Biochemist: The target is a colicin D immunity protein domain-containing protein from Intrasporangiaceae, possibly just one domain of it: MQVYEEMVRDALSELADEDFQRQVWTSLTPSGQSSLEECWERLFDDSGLGAALDGPTEVFGEHPDQCLRELDAALRLVPATASADDVIASDEMGLVRGLAKSTLGHLPD

The starting design is an 81-residue minibinder: SGLSQQEIIEIRDQVREIMRQIDFYEFLDEHGHMVDDIEALREYLRNRFGITDEALLERATQVVRRRLEMYRAERERRRRQ

Predicted starting complex, target first:
């Protein structure tokens, strides 16, 4: 399974970036949109990462892969049905931002 | 969307499983026209994977189409070199 690493890095950067989230995820205009749901979809689905992590072969290495699995688990705790403002303010999203930043630091160059 | 948090999670897990079962280069060789025909792709996925949940079908169709576009673009880049 091919994993698109630039897409992974870009999505992780978005997940780590509270200012971006406040500017973009809360936007009421439909063009140029993003959201937690779309960012999560890009990170694990569009990139192929989620399917690859469930497979038999390491993607980035044992430790980075485990960090990504922990990030995915943390994302499952974020209240997906809440407003963008409530999501961004939540403790759960705070944990996600920290894990995303840490995960970026563990990805091989 | 009207979906519960648990339903959203279940759809993501099912999409990941569908993605694991597709060989995207093989798909491009056999069904490449579907990249540009989203209705044909949707019906192929419905029948191939027996999908009855329309929310799952819509999400899977969009993800698979974007993945196919990425594989096609990569293959074209390599042919031009």
């Amino acid at each position: 399974m091919q994993v698109y690493e630039e897409m992974v890095r870009d999505a992780l950067s978005e997940l780590a970036d509270e200012d971006f989230q406040r500017q973009v995820w809360t936007s009421l205009t439909p063009s140029g949109q993003s959201s937690l749901e779309e960012c999560w979809e890009r990170l694990f689905d569009d990139s192929g990462l989620g399917a690859a992590l469930d497979g038999p072969t390491e993607v980035f290495g044992e430790h980075p892969d485990q960090c990504l699995r922990e990030l995915d688990a943390a994302l499952r705790l974020v209240p997906a049905t809440a407003s963008a403002d409530d999501v961004i303010a939540s403790d759960e999203m705070g944990l996600v931002r920290g894990l995303a930043k840490s995960t970026l630091g563990h990805l091989p160059d | 969307s009207g979906l519960s948090q648990q339903e959203i999670i279940e759809i993501r897990d099912q999409v990941r499983e569908i993605m694991r079962q597709i060989d995207f280069y093989e798909f491009l060789d056999e069904h490449g026209h579907m990249v540009d025909d989203i209705e044909a792709l949707r019906e192929y996925l419905r029948n191939r994977f027996g999908i009855t949940d329309e929310a799952l079908l819509e999400r899977a169709t969009q993800v698979v189409r974007r993945r196919l576009e990425m594989y096609r673009a990569e293959r074209e880049r390599r042919r031009r070199q």

Where do they meet?

Structural biologist: The structures and effects I describe come from a prediction model, so real binding may differ. The site is largely helical and acidic, with the target's E41, D45, D46 and D72 lying near its W40 and F44. From the binder's first helix, R12 and R16 form salt bridges to the target's D45, while D13 pairs with the target's R76. From the binder's fourth helix, R59 and R66 pair with the target's E41, and R67, M70 and Y71 reach the target's N-terminal loop.

Biochemist: What does R59H do to the binder?

Structural biologist: It is predicted to bind more weakly than the starting design. Histidine still rests against the target's E41, but the salt bridge is gone. Being shorter and mostly uncharged, it is probably a poorer partner for a carboxylate. R59 stays.

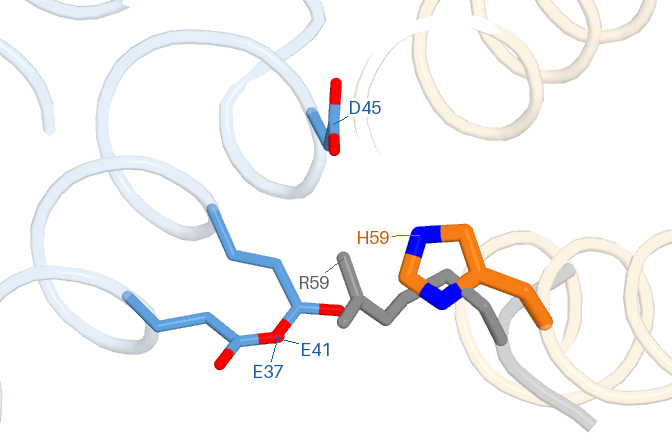
R59H near the target's E37, E41 and D45, with the old side chain gray, the new one orange and target residues blue. Each close-up shows one of several predicted models, with close polar atoms joined by dashes; only those that persist from model to model count as bonds in the text.

Biochemist: And Q5I, D13N, R59Y and R67I together?

Structural biologist: Computed binding goes down sharply, and the model cannot place the mutant reliably. The original Q5 and R67 hydrogen-bond to the target's backbone, while D13 and R59 form salt bridges to its R76 and E41. Isoleucine side chains cannot hydrogen-bond, and asparagine and tyrosine lack charge, but no single mutation can be blamed. None is kept.

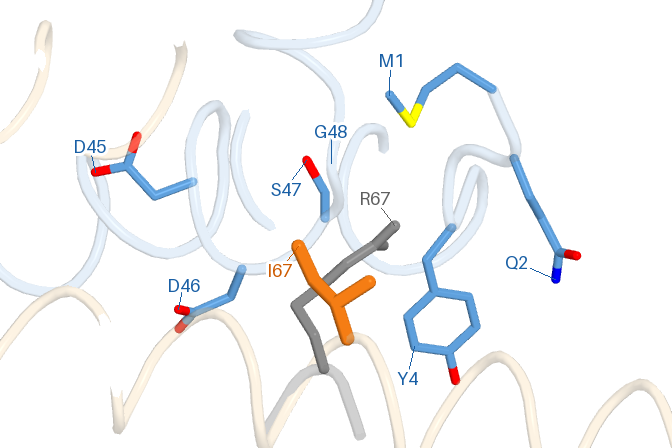
R67I with the target's M1, Q2, Y4 and D45 to G48.

Biochemist: What about Q62E?

Structural biologist: It scores below the starting design and is dropped. Neither side chain touches the target steadily, although the binder's R67 stops packing against the target's D46. Extra negative charge may be unwelcome near an acidic surface, but the contacts don't settle that.

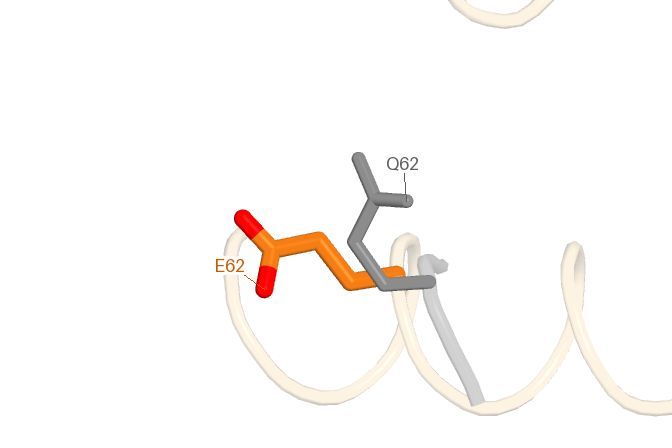
Q62E, with no target residue near enough to draw.

Biochemist: How does R20L fare?

Structural biologist: It is predicted to impair binding severely, so R20 remains. Arginine and leucine both lie against the target's A51, which leaves the drop unexplained by the contacts.

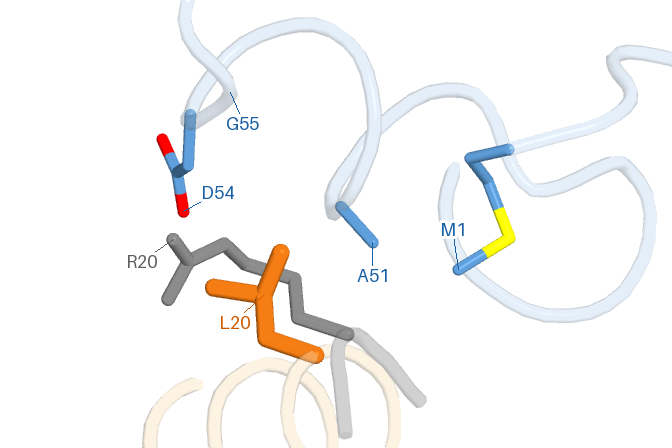
R20L beside the target's M1, A51, D54 and G55.

Biochemist: Take E10A, R66K, R67L and M70F as a set.

Structural biologist: This mutant is predicted to bind more tightly and becomes the running best. F70 lies along the target's Q2, V3 and Y4, where methionine touched Y4, M7 and D46. L67 trades backbone hydrogen bonds for packing against the target's G48. K66 keeps the salt bridge to the target's D46 but not to E41, and position 10 has no steady contact either way. Nonpolar packing may more than repay the lost polar bonds, though the credit belongs to the set.

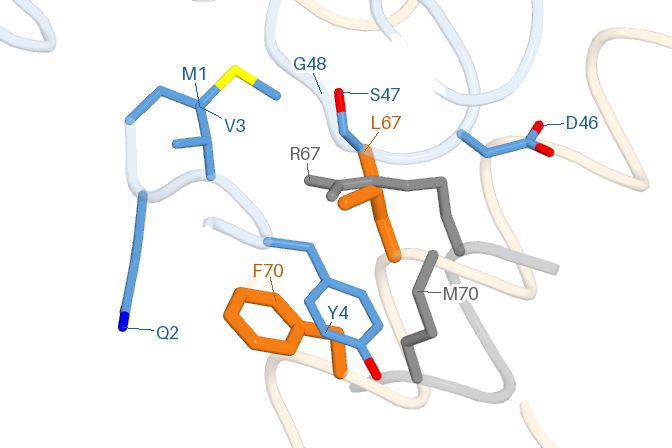
R67L and M70F with the target's M1 to Y4 and D46 to G48.

Biochemist: What happens with I8R on that background?

Structural biologist: Computed binding goes up, and R8 joins the running best. Isoleucine packs against the target's E37, whereas arginine only grazes it. A positive charge may suit the acidic surroundings, but no new contact accounts for the gain.

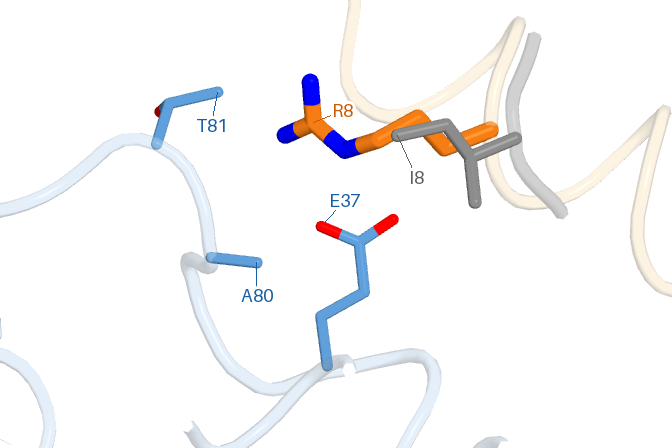
I8R near the target's E37, A80 and T81.

Biochemist: And V63K?

Structural biologist: It scores far below the running best and is discarded. Valine sits against the target's D45, while lysine forms salt bridges with the target's E41 and D46. Meanwhile, the binder's R16 leaves the target's F44, and its Y25 and R59 lose their bonds to the target's Q2 and D46. I infer that the long side chain finds partners at the expense of the overall fit.

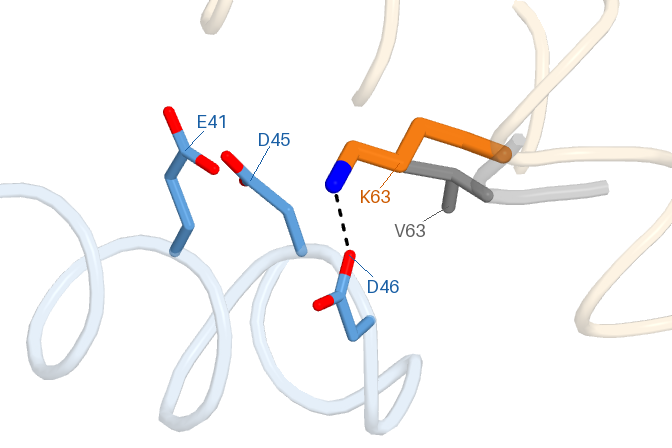
V63K with the target's E41, D45 and D46.

Biochemist: What about I9L combined with R20L?

Structural biologist: The pair is predicted to improve binding, and both enter the running best. L9 keeps isoleucine's contact with the target's W40 and adds its R76. Position 20 moves from the target's D54 to A51, a small nonpolar surface suited to leucine. The binder's R12 also gains a salt bridge to the target's D72 but leaves W40, and the binder's Q5 loses backbone hydrogen bonds. Since R20L alone scored far below the starting design, either I9L or the changed background may make the difference.

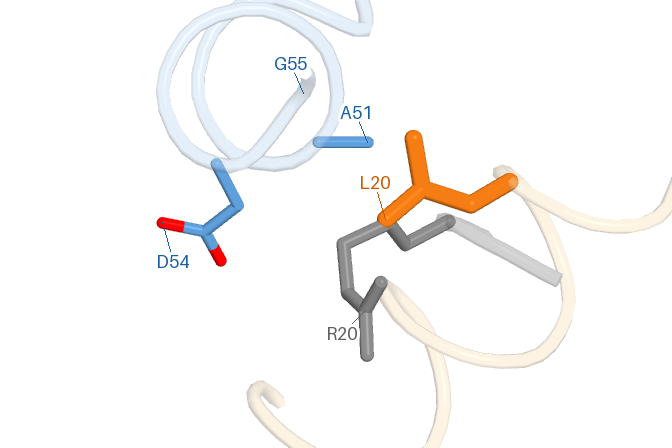
R20L beside the target's A51, D54 and G55.

Biochemist: How does V63A compare?

Structural biologist: It scores above the running best and takes its place. Alanine touches the target's D45, as valine does. The binder's R12 gives up the target's D72, returns to W40, and engages E37 through a salt bridge and a backbone hydrogen bond, while the binder's R8 loses a salt bridge it had formed with E37. A smaller side chain at 63 may let the helices settle more comfortably.

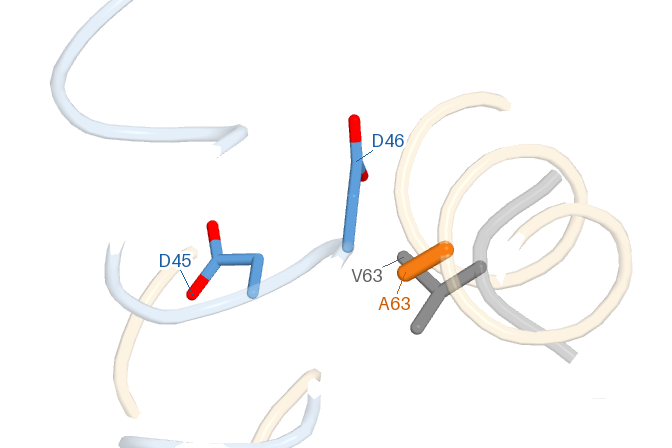
V63A with the target's D45 and D46.

Biochemist: What does R12Y do?

Structural biologist: Computed binding goes down steeply, so R12 stays. Arginine links the target's E37 and D45 while lying against W40, but tyrosine finds no steady partner. The binder shifts position, and its R16 and M19 lose hold of the target's D45. That suggests R12 helps fix the whole arrangement.

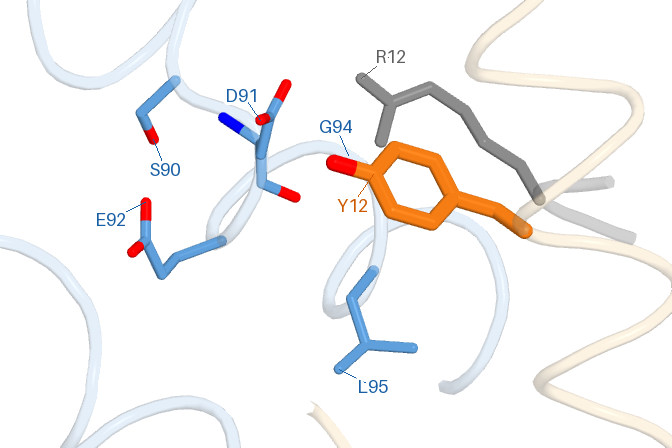
R12Y, with the earlier binder laid onto the mutant's pose, near the target's S90, D91, E92, G94 and L95.

Biochemist: And L20M with F70L?

Structural biologist: Together they are predicted to bind much more weakly, and neither is kept. M20 retains the target's A51 and D54 but loses G55, and L70 retains the target's Q2 and Y4 but loses V3. The binder's R12, M19 and Y25 also shed contacts. Both patches are less well covered, but this mutant cannot tell us which matters.

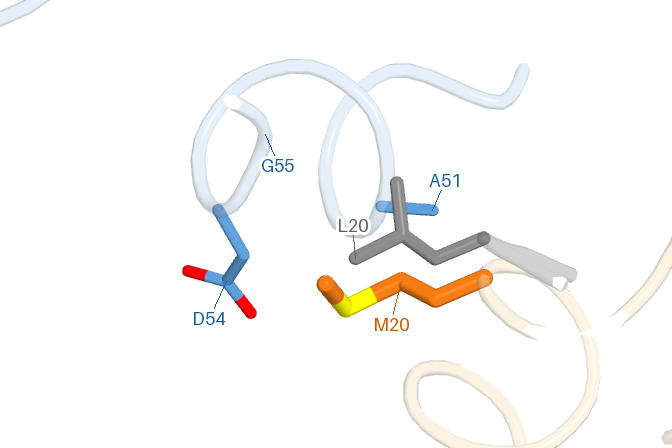
L20M beside the target's A51, D54 and G55.

Biochemist: What about Y25Q?

Structural biologist: Computed binding is essentially unchanged, and the running best keeps Y25. Tyrosine hydrogen-bonds to the target's Q2, whereas glutamine makes no lasting contact. That bond therefore seems to contribute little.

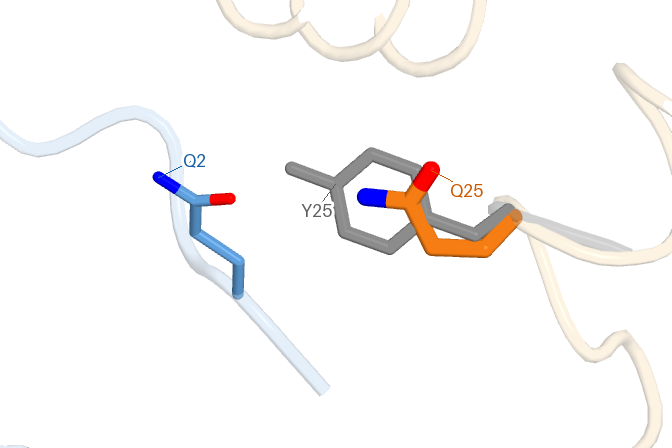
Y25Q with the target's Q2.

Biochemist: And F70L by itself?

Structural biologist: It is predicted to impair binding greatly, so F70 stays. Phenylalanine spans the target's Q2, V3 and Y4. Leucine reaches only Y4, though it gains a backbone hydrogen bond there, and the binder's F24 comes away from the target's M1. The broad ring probably covers this loop better. This mutation could also account for the drop seen alongside L20M, leaving methionine's own effect unknown.

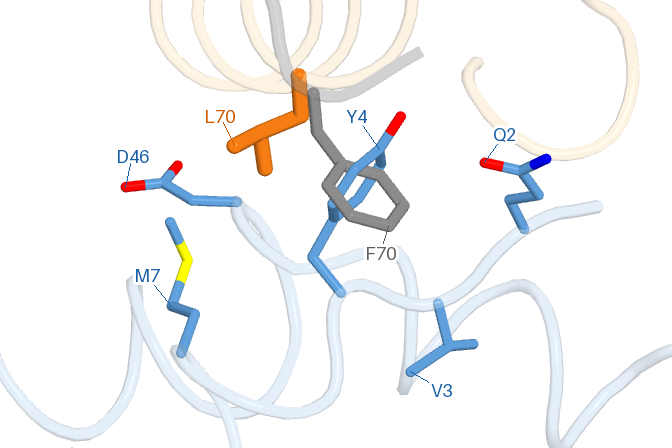
F70L with the target's Q2, V3, Y4, M7 and D46.

Biochemist: How does A63K do?

Structural biologist: It scores far below the running best, with no dependable binding position, and is set aside. Alanine fits against the target's D45. Lysine has now fared badly in place of both valine and alanine, so space here seems to matter more than complementary charge.

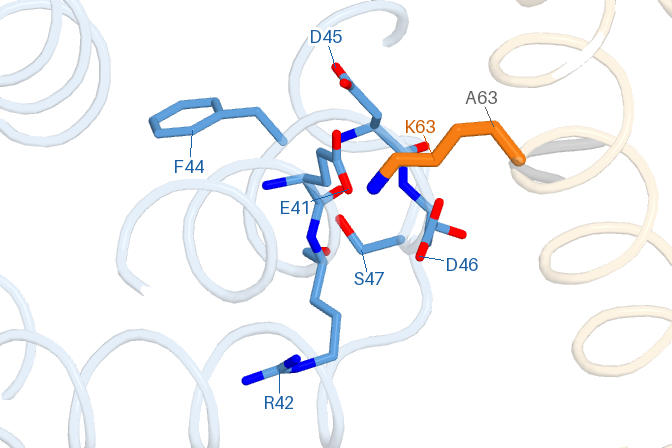
A63K laid onto the earlier design's pose, with the target's E41, R42 and F44 to S47.

Biochemist: What happens with R16Q?

Structural biologist: Predicted binding is far weaker, and the model is unsure where the mutant sits. Arginine packs against the target's F44 and G50 and bridges its D45 and D72, despite the like charge of the target's R76 nearby. Shorter, neutral glutamine cannot form those salt bridges, which likely explains the loss. R16 is retained.

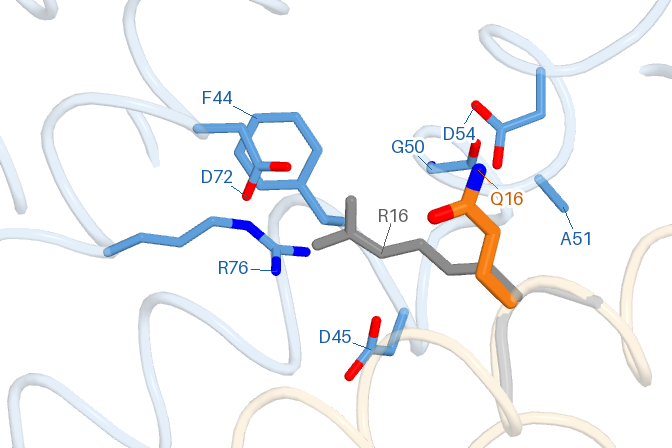
R16Q laid onto the earlier design's pose, with the target's F44, D45, G50, A51, D54, D72 and R76.

Biochemist: And L20W with E74V?

Structural biologist: Computed binding goes down a long way, and both are dropped. Tryptophan keeps the target's A51 and G55 but exchanges D54 for P56. Position 74 only brushes the target's Q2 either way, and the binder's R8 regains its salt bridge to the target's E37. The large ring may fit poorly, or losing glutamate may harm the binder's helix, and the two can't be separated.

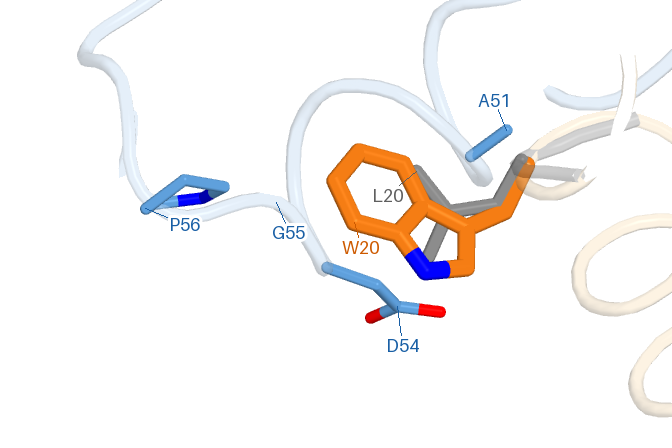
L20W beside the target's A51, D54, G55 and P56.

Biochemist: What about L9A and L67F?

Structural biologist: That mutant is predicted to bind far more weakly and isn't carried forward. F67 adds the target's M1 and Q2 to leucine's contacts with S47 and G48. However, A9 loses the target's W40 and hardly reaches R76. The binder's R12 also loses its salt bridges to the target's E37 and D45, though the binder's R8 picks up E37. Reduced packing beside R12 is a plausible cause, but F67 could contribute.

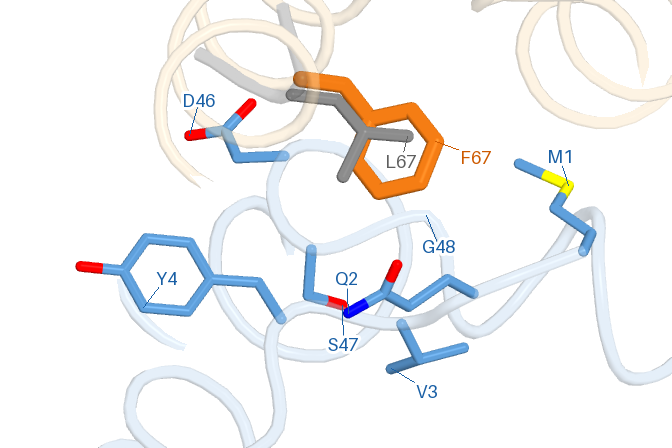
L67F with the target's M1 to Y4 and D46 to G48.

Biochemist: How does R12V compare?

Structural biologist: It scores far below the running best, and no convincing complex emerges, so R12 remains. Valine lacks the reach and charge with which arginine joins the target's E37 and D45. Since tyrosine also fared badly, hydrophobic bulk seems no substitute.

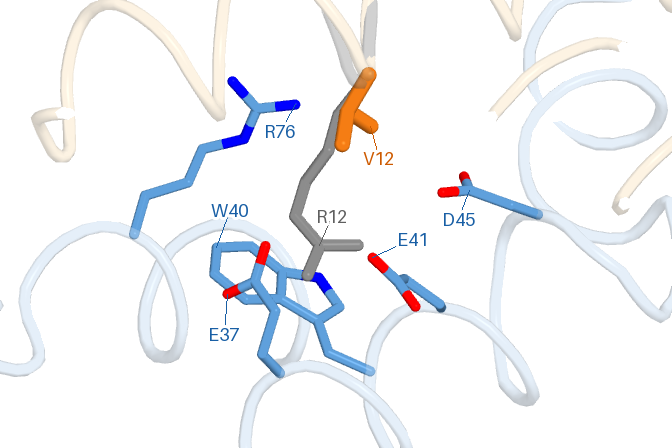
R12V laid onto the earlier design's pose, with the target's E37, W40, E41, D45 and R76.

Biochemist: And R16N?

Structural biologist: It is predicted to impair binding heavily, leaves the binder's placement uncertain, and is not kept. Asparagine is shorter still than glutamine and equally uncharged. Apparently a neutral amide cannot replace arginine between the target's D45 and D72.

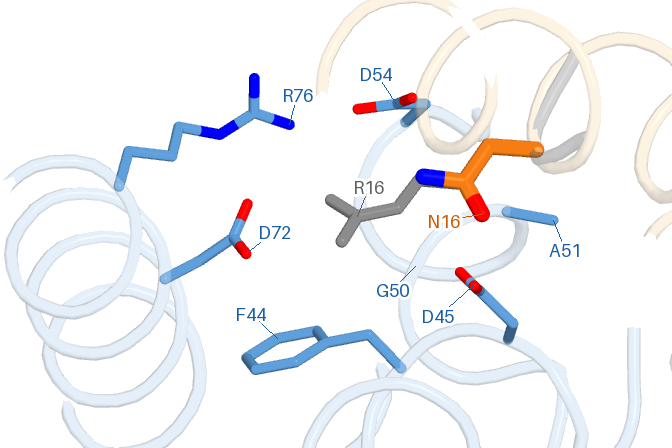
R16N laid onto the earlier design's pose, with the target's F44, D45, G50, A51, D54, D72 and R76.

Biochemist: Which design comes out best overall?

Structural biologist: The one carrying I8R, I9L, E10A, R20L, V63A, R66K, R67L and M70F. It is predicted to bind much more tightly than the starting design, with a confidently modelled interface. Its sequence is: SGLSQQERLAIRDQVREIMLQIDFYEFLDEHGHMVDDIEALREYLRNRFGITDEALLERATQAVRKLLEFYRAERERRRRQ

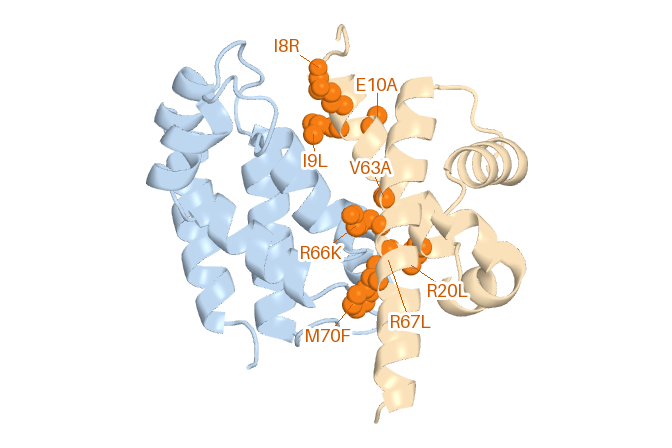
The whole final complex, with the target pale blue, the binder pale orange and side chains that differ from the start as orange spheres.

Biochemist: So what does this target want from a binder?

Structural biologist: The predictions favor long, positive side chains across its acidic center: the binder's R12 between the target's E37 and D45, and R16 between its D45 and D72. At binder position 59, facing the target's E41, they prefer arginine to histidine. Arginine at 8 is also favored, for less clear reasons.

Around those charges, they favor fitted nonpolar packing, with phenylalanine at binder position 70 along the target's Q2 to Y4, and a small alanine at 63 against the target's D45. The binder's leucines at 9, 20 and 67 cover the target's W40, A51 and G48 respectively, though they helped only in combinations, and L20 depends on context. The binder's Y25 appears replaceable.

The predictions argue against neutral replacements at binder positions 12 and 16, leucine at 70, glutamate at 62, and lysine at 63, where even new salt bridges do not make up for what is lost elsewhere.